# Mutating a minibinder against an SgcJ/EcaC family oxidoreductase

The target is an SgcJ/EcaC family oxidoreductase from Pseudomonadota, possibly a single domain of it. Its binding site is a face of β-strands and neighbouring loops, mixing hydrophobic and charged side chains.

Target sequence: MSKLNNELIAVIEDWVKAYEGDDAERVIDLYTADAVVAVQGRATVNGGTAIAELLRASLVKYDRRVTVRFDRAEREANWGYVYGRSWITLTPRDGSVVTNLFGRFIVVLRHCEDGKWRIFMDFDQPSADVDPTKPHFGS

Starting binder: GLTSEEVVDELVDAYQEFREENADNWDSFPKFAKLLIRFLAALDDKDDDDDDDDEIDFKHFQKELQEIMRQSEQ

Predicted complex (target, then binder):
Amino acid sequence: MSKLNNELIAVIEDWVKAYEGDDAERVIDLYTADAVVAVQGRATVNGGTAIAELLRASLVKYDRRVTVRFDRAEREANWGYVYGRSWITLTPRDGSVVTNLFGRFIVVLRHCEDGKWRIFMDFDQPSADVDPTKPHFGS
Amino acid sequence: GLTSEEVVDELVDAYQEFREENADNWDSFPKFAKLLIRFLAALDDKDDDDDDDDEIDFKHFQKELQEIMRQSEQ
Repeated sequence: MSKLNNELIAVIEDWVKAYEGDDAERVIDLYTADAVVAVQGRATVNGGTAIAELLRASLVKYDRRVTVRFDRAEREANWGYVYGRSWITLTPRDGSVVTNLFGRFIVVLRHCEDGKWRIFMDFDQPSADVDPTKPHFGS
Repeated sequence: GLTSEEVVDELVDAYQEFREENADNWDSFPKFAKLLIRFLAALDDKDDDDDDDDEIDFKHFQKELQEIMRQSEQ
């Protein structure tokens, strides 16, 4: 039994590529219009307009580096989830202190009427079992 | 019946409560996620707009979530 549904993880891979690649419109298009982002330490963000504002602000403020590792990805009809680990480095363009975010995530995805999978719920949390030194990007 | 926004709000609340109760039990999170997508799929499987069925399905989701949390007490 495969633990990883390829259609679902491809959305997350596209998200990472678009986010690191400064492609705000591509990242925004990966969410449903009624999506929700519930990340640690911040108020829940509801809907595509609010998520777009958050993403555009992040792209203006930071240079970003993102690594993900996938642990589970399962589909049930037109719904799916991805469970994994993430390491995100946010380097402020104004020279202030670098932020490193790491932990686990659950992303819930919907198979939309146009045939595309999009993020419906984006949850993350700190996790004691995630090693902040792994994985390292070589550059 | 429940609106799409009300369903989302309830699910976010359920996640936040689950996370608070299971912060160190990382094996339980895929169980939560699987239960969640099964609930969402059940909502889609309805061809008519019977809001009473939505409330019944949500009550089943809550009951199964409580069972996962009970099992994590081992």

Structures and outcomes here are all computed, with a prediction score standing in for laboratory measurement.

The starting binder, which is the current lead at the outset, meets the site with helix 1, helix 2 and the loop between them. Mutations always belong to the binder.

## Val8Gly + Phe29Tyr + Arg38Glu + Leu40Trp

Q: What follows from mutating both contacting helices?

A: The design is predicted to be severely damaging, and no reliable pose emerges. Val8 and Leu40 originally share target Phe120, so glycine may leave a hole where tryptophan crowds. Glu38 could also repel target Glu76.

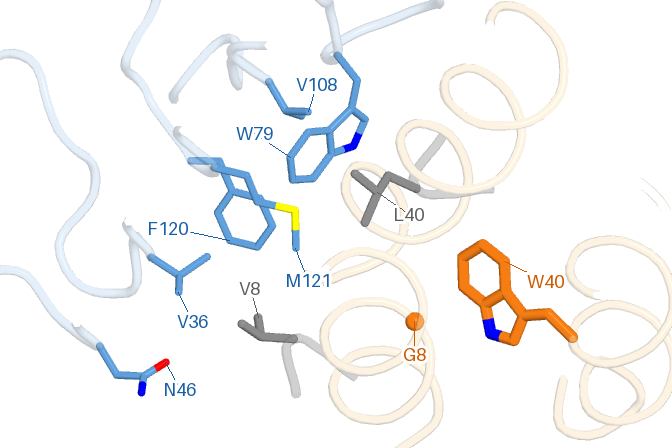
Leu40Trp and Val8Gly overlaid on the earlier pose near target Val36, Trp79 and Phe120, with old side chains gray, new ones orange and target residues blue. Each close-up shows one of several predicted models, with close polar atoms joined by dashes; the text counts only contacts that most of the models share.

## Tyr15Arg + Arg19Asn + Trp26Pro + Phe29Trp

Q: How does replacing three aromatics and an arginine fare?

A: It is inferior by the score. Arg15 keeps target Phe123 but loses tyrosine's hydrogen bond to target Gln125, which Asn19 now bonds. Pro26 gives up target Arg104, Gln125 and Ser127, while Trp29 retains phenylalanine's partners. No single cause stands out.

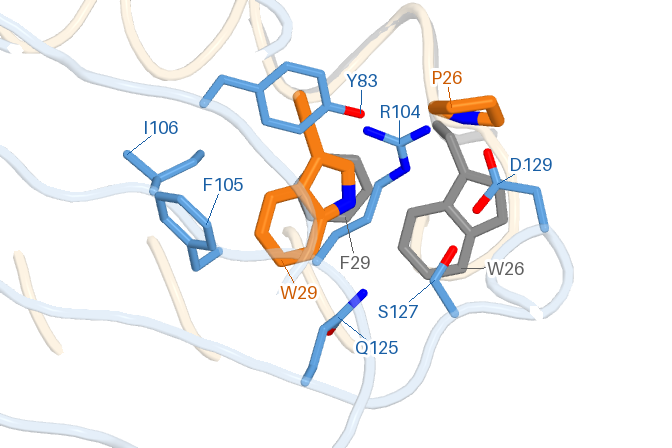
Trp26Pro and Phe29Trp near target Tyr83, Arg104 and Gln125.

## Arg19Gln + Trp26Val + Phe29Gln + Lys34Arg

Q: What if positions 26 and 29 both lose their rings?

A: The set is predicted to be advantageous and becomes the current lead. Val26 only grazes the target, and Gln29 keeps just target Tyr83. Gln19 still meets target Gln125, and Arg34 preserves the salt bridge to target Glu74. Binder Asp24 gains packing and a hydrogen bond to the backbone of target Ala128, perhaps because a slimmer loop settles differently.

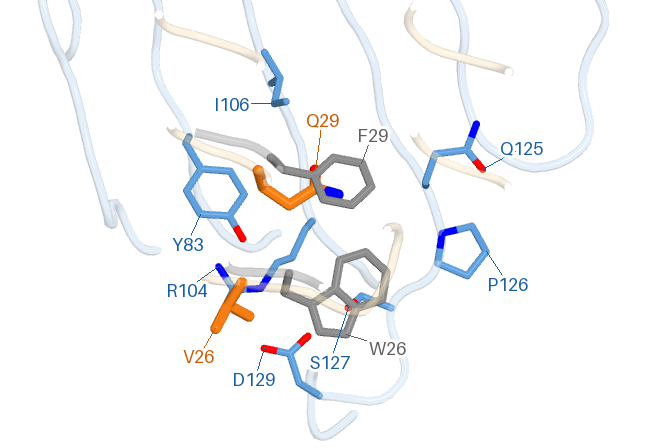
Trp26Val and Phe29Gln near target Tyr83, Ile106 and Gln125.

## Val26Ile + Arg34Asn + Leu36Tyr + Asp44Asn

Q: What happens when two helix 2 charges become amides?

A: This is predicted to destabilize the complex greatly. The neutral asparagines lose the salt bridges to target Glu74 and Arg110. Ile26 gains target Arg104 and Tyr36 packs against target Val108 and Met121, but binder Val8 and Leu40 each lose a hydrophobic partner, suggesting that the helices sit less well.

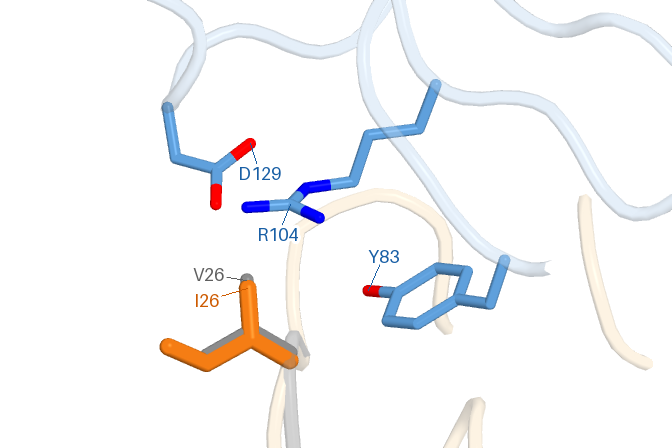
Val26Ile near target Tyr83, Arg104 and Asp129.

## Glu10Arg + Tyr15Lys + Gln29Trp + Arg38Lys

Q: Do three basic residues and a tryptophan change matters?

A: They are predicted to be tolerated, scoring about level, so the current lead stays. Position 10 still makes no lasting contact, and Lys15 and Lys38 keep target Phe123 and Glu76 respectively. Trp29 adds target Ile106 and Gln125 while binder Asp24 releases target Ala128, possibly an even trade.

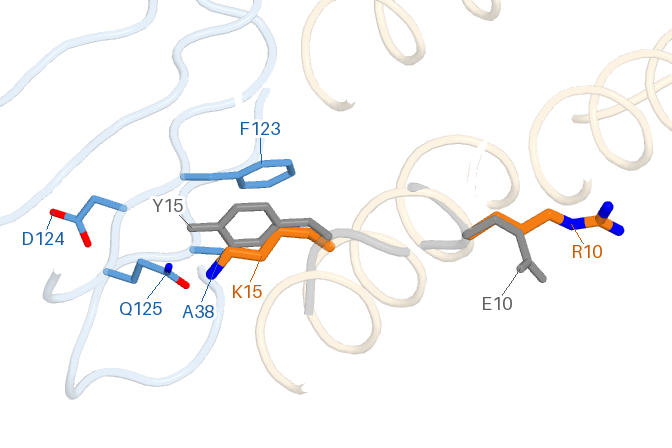
Tyr15Lys and Glu10Arg, with target Phe123 and Gln125.

## Gln16Thr + Ala23Leu + Asp24Leu + Asp44Val

Q: How does a more hydrophobic loop fare, alongside two helix mutations?

A: The design is inferior by the score. Leu24 cannot reproduce aspartate's side-chain hydrogen bonding and leaves target Ser127 and Ala128. Thr16 and Leu23 lose faint contacts. Val44 rests on target Trp79 without the former hydrogen bond or salt bridge. Lost polar contacts are a plausible cause.

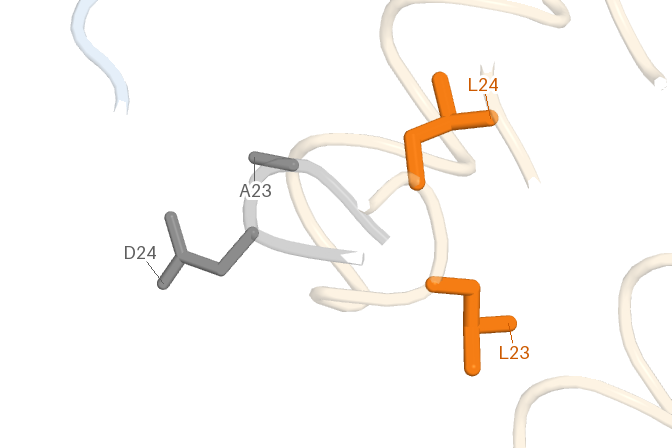
Asp24Leu and Ala23Leu, with the old binder overlaid on the new pose and no target residue near enough to draw.

## Gln16Phe + Pro30Asp + Leu36Met + Ala41Glu

Q: What do two added acids and two hydrophobic mutations do?

A: They are predicted to be very damaging. Asp30 trades proline's packing on target Arg72 and Tyr83 for a hydrogen bond to target Tyr81. Glu41 lies near target Glu76, where repulsion is likely. Phe16 and Met36 gain packing, yet binder Val8 and Val12 lose target Phe120 and Val36 respectively.

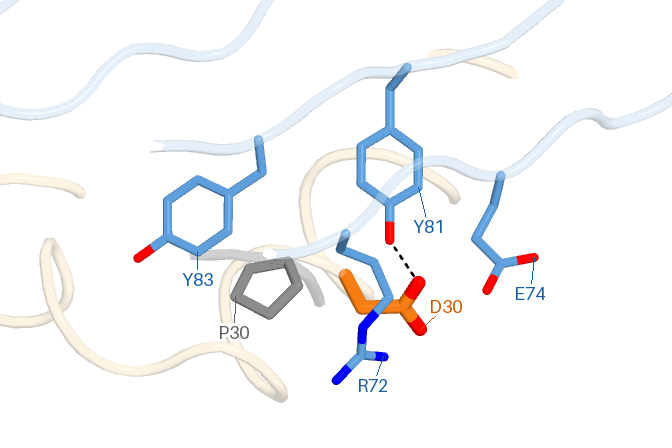
Pro30Asp near target Arg72, Tyr81 and Tyr83.

## Gln16Arg + Asp24Tyr + Leu36Lys + Leu40Ile

Q: What comes of mutating two helix 2 leucines along with positions 16 and 24?

A: The result is far inferior by the score, with no dependable pose. Lys36 would bring charge toward hydrophobic target Val108 and Phe123, and β-branched Ile40 may fit target Trp79 and Phe120 poorly. Tyr24 also removes a hydrogen-bonding carboxylate. These explanations remain guesses.

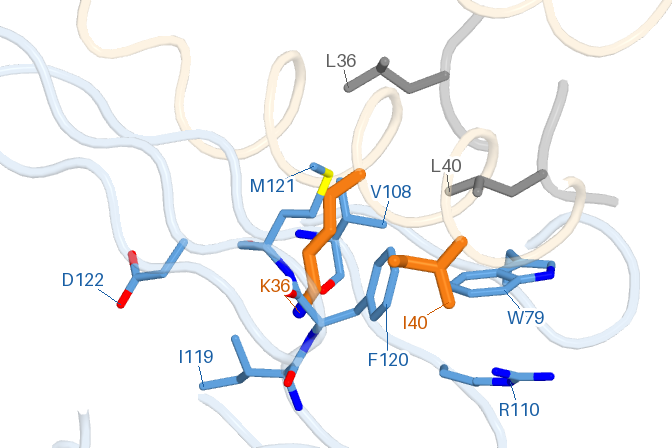
Leu36Lys and Leu40Ile overlaid on the earlier pose near target Trp79, Val108 and Phe120.

## Tyr15Ala + Val26Asn + Gln29Trp + Arg38Lys

Q: How do Trp29 and Lys38 fare with different companions?

A: This combination is predicted to destabilize the complex markedly. The pair appeared in a tolerated design, so suspicion falls on Ala15 and Asn26. Asn26 adds hydrogen bonds to target Tyr83, Ser127 and Asp129. Ala15 still touches target Phe123, but binder Val8 and Leu11 lose target Val36 and Met121 respectively. Helix 1 packing may matter more than extra loop bonds.

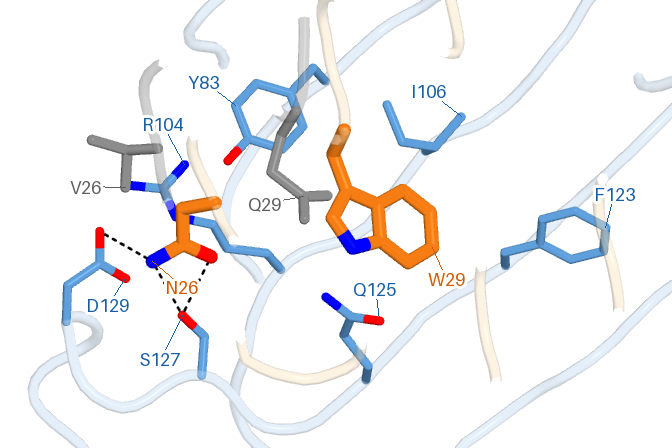
Val26Asn and Gln29Trp near target Tyr83, Ser127 and Asp129.

## Val8Ser + Tyr15Ala + Lys63Glu + Ile68Leu

Q: What if two helix 1 side chains shrink while helix 3 changes?

A: The mutations are predicted to be damaging. Small, polar Ser8 loses target Val36 and merely brushes target Phe120, which binder Leu40 also releases. Ala15 keeps target Phe123, and positions 63 and 68 stay off the interface. A weakened hydrophobic cluster is a likely explanation.

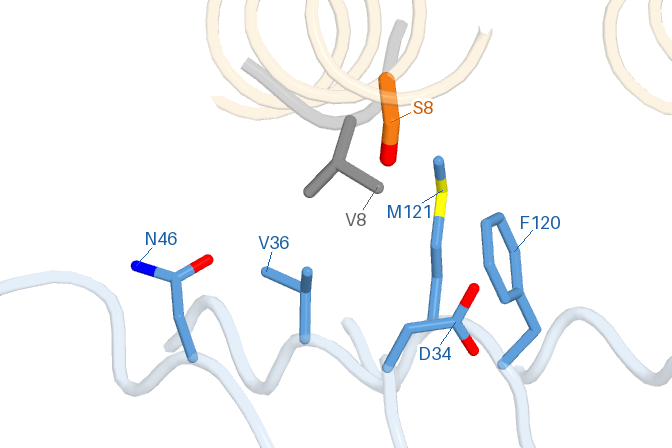
Val8Ser near target Val36, Phe120 and Met121.

## Tyr15Gln + Ala33Pro + Arg38Asn + Asp44Tyr

Q: What does a set that puts proline in helix 2 do?

A: It is greatly inferior by the score and yields no trustworthy pose. Proline lacks the backbone NH that a helix needs, and may distort the spot where Ala33 meets target Tyr81 and Ile106. The other mutations alter contacts with target Phe123, Glu76 and Trp79, so blame cannot be isolated.

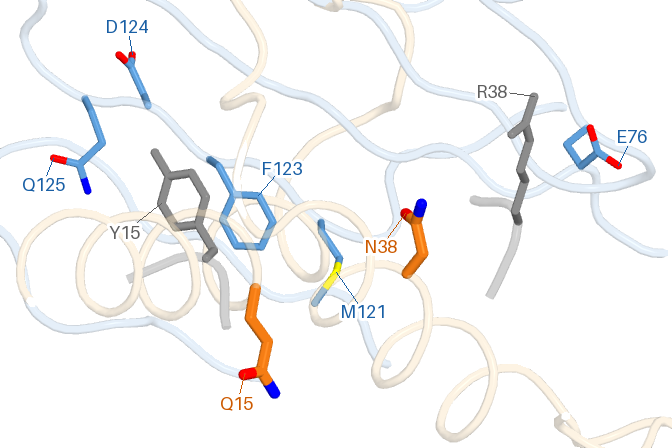
Tyr15Gln and Arg38Asn overlaid on the earlier pose near target Phe123 and Glu76.

## Tyr15Arg + Val26Tyr + Arg34Lys + Leu65Val

Q: What if an aromatic returns to 26 and lysine to 34, with two further mutations?

A: The predicted damage is large. Arg15 keeps target Phe123, Lys34 keeps the salt bridge to target Glu74, and Val65 stays clear. Tyr26 hydrogen-bonds to target Tyr83 and Asp129, while binder Asp24 loses target Ala128 and binder Val12 loses target Val36. These shifts hardly explain so steep a drop.

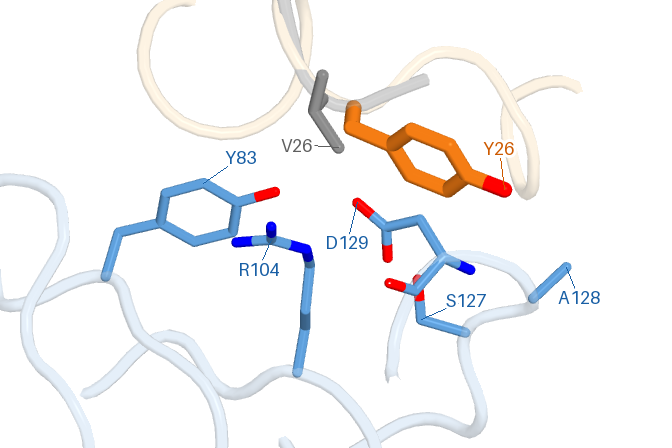
Val26Tyr near target Tyr83, Ala128 and Asp129.

## Asp24Ser + Val26Leu + Pro30Trp + Ala33Met

Q: How do three larger side chains and a serine fare?

A: They are predicted to destabilize the complex severely. Ser24 loses aspartate's contacts. Leu26 packs against target Tyr83, which Trp30 gives up, and Met33 reaches only alanine's partners. Binder Val12 and Leu40 lose target Val36 and Phe120 respectively, so added bulk may be displacing the helices.

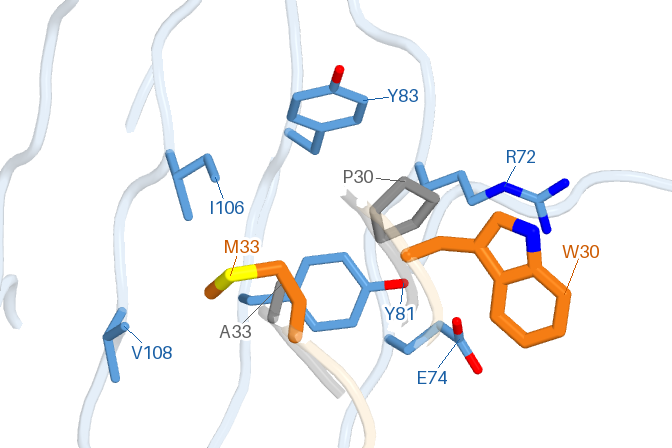
Pro30Trp and Ala33Met near target Arg72, Tyr81 and Ile106.

## Pro30Ala + Leu36Val + Leu40Phe + Asp44Ser

Q: What follows from four mutations along helix 2?

A: The design is inferior by the score. The pose shifts, and Ala30, Val36 and Ser44 of the binder make only glancing contact. Phe40 adds target Met121 but loses the backbone hydrogen bond to target Trp79, and binder Val8 leaves target Phe120. The larger ring may compete for that space.

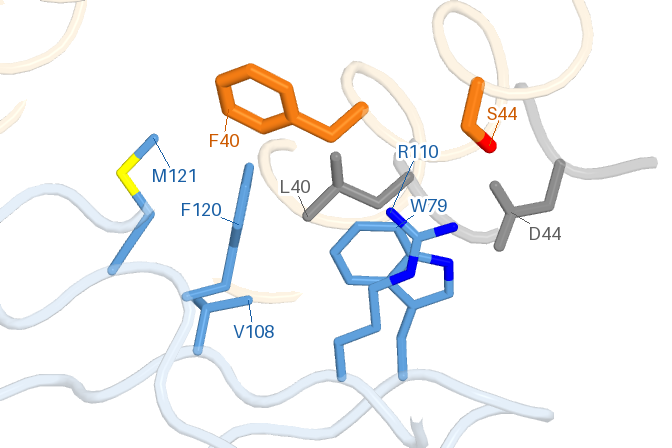
Leu40Phe and Asp44Ser near target Trp79, Arg110 and Phe120.

## Asp44Ser + Asp53Ala + Asp57Leu + Glu73Leu

Q: What does removing four acids do?

A: This is predicted to stabilize the complex, and the design becomes the current lead. Ser44 keeps the hydrogen bond to target Trp79 without the salt bridge to target Arg110. The other three, in helix 3, make no steady contact before or after. Contacts do not explain the gain, though reduced repulsion within the very acidic binder might.

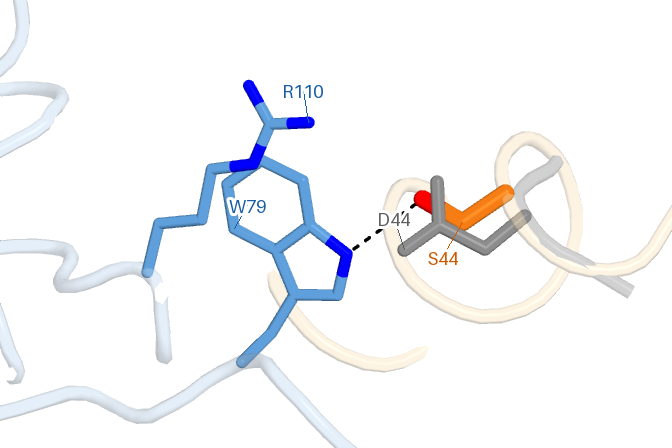
Asp44Ser near target Trp79 and Arg110.

## Tyr15Ala + Gln19Leu + Arg34Met + Leu36Phe

Q: How do four nonpolar replacements fare?

A: They are inferior by the score. Leu19 and Phe36 add packing around target Phe123, which Ala15 still touches. Met34 packs more widely but cannot form the salt bridge to target Glu74. Binder Val8 also loses both its partners, so the new packing may come at helix 1's expense.

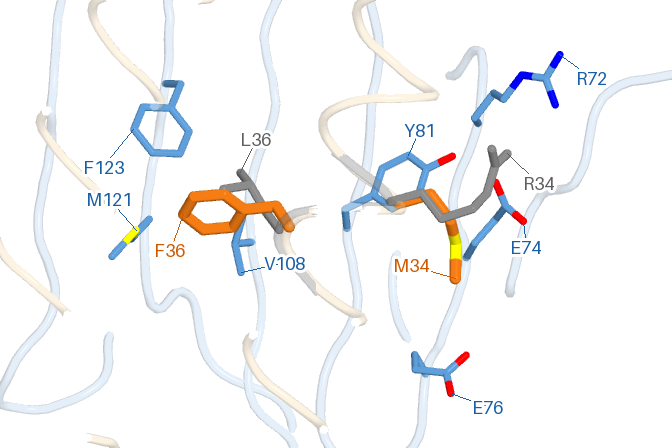
Arg34Met and Leu36Phe near target Glu74, Val108 and Phe123.

## What the target wants from a binder

The best design carries Arg19Gln + Trp26Val + Phe29Gln + Lys34Arg + Asp44Ser + Asp53Ala + Asp57Leu + Glu73Leu. It is far superior to the start by the score, with a confidently predicted interface.

Final binder: GLTSEEVVDELVDAYQEFQEENADNVDSQPKFARLLIRFLAALSDKDDDDDDADEILFKHFQKELQEIMRQSLQ

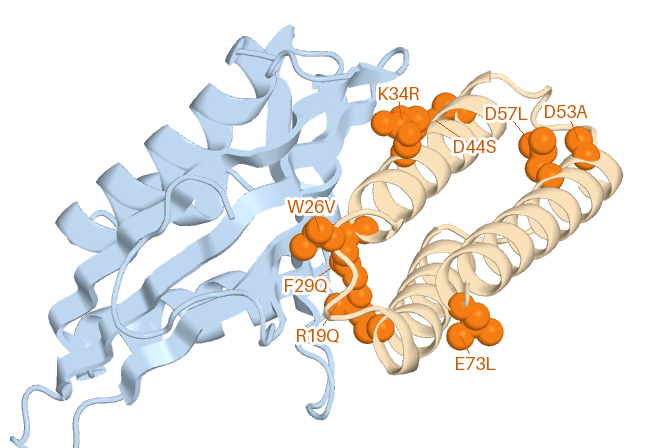
The final complex, with the target pale blue, the binder pale orange and mutated side chains as orange spheres.

The predictions favor aliphatic binder residues at 8, 11, 12 and 40 against target Val36, Phe120 and Met121. Ile37, never mutated, spans the target strands around Trp79 and Tyr81, while compact Pro30 and Ala33 lie against target Tyr83 and Tyr81 respectively. Binder position 15 appears to suit a long side chain, tyrosine or lysine, over target Phe123.

At the edges, the predictions favor a basic residue at 34 for target Glu74, Asp24 for target Ser127 and Ala128, and a small hydrogen-bonding residue at 44 for target Trp79. Val26 and a less acidic helix 3 also belong to the best design.

Since mutations come in groups, the cautions are inferences: avoid shrinking Val8, replacing Leu36 or Leu40, adding bulk at 30 and 33, putting proline mid-helix, or placing acids beside target Glu76.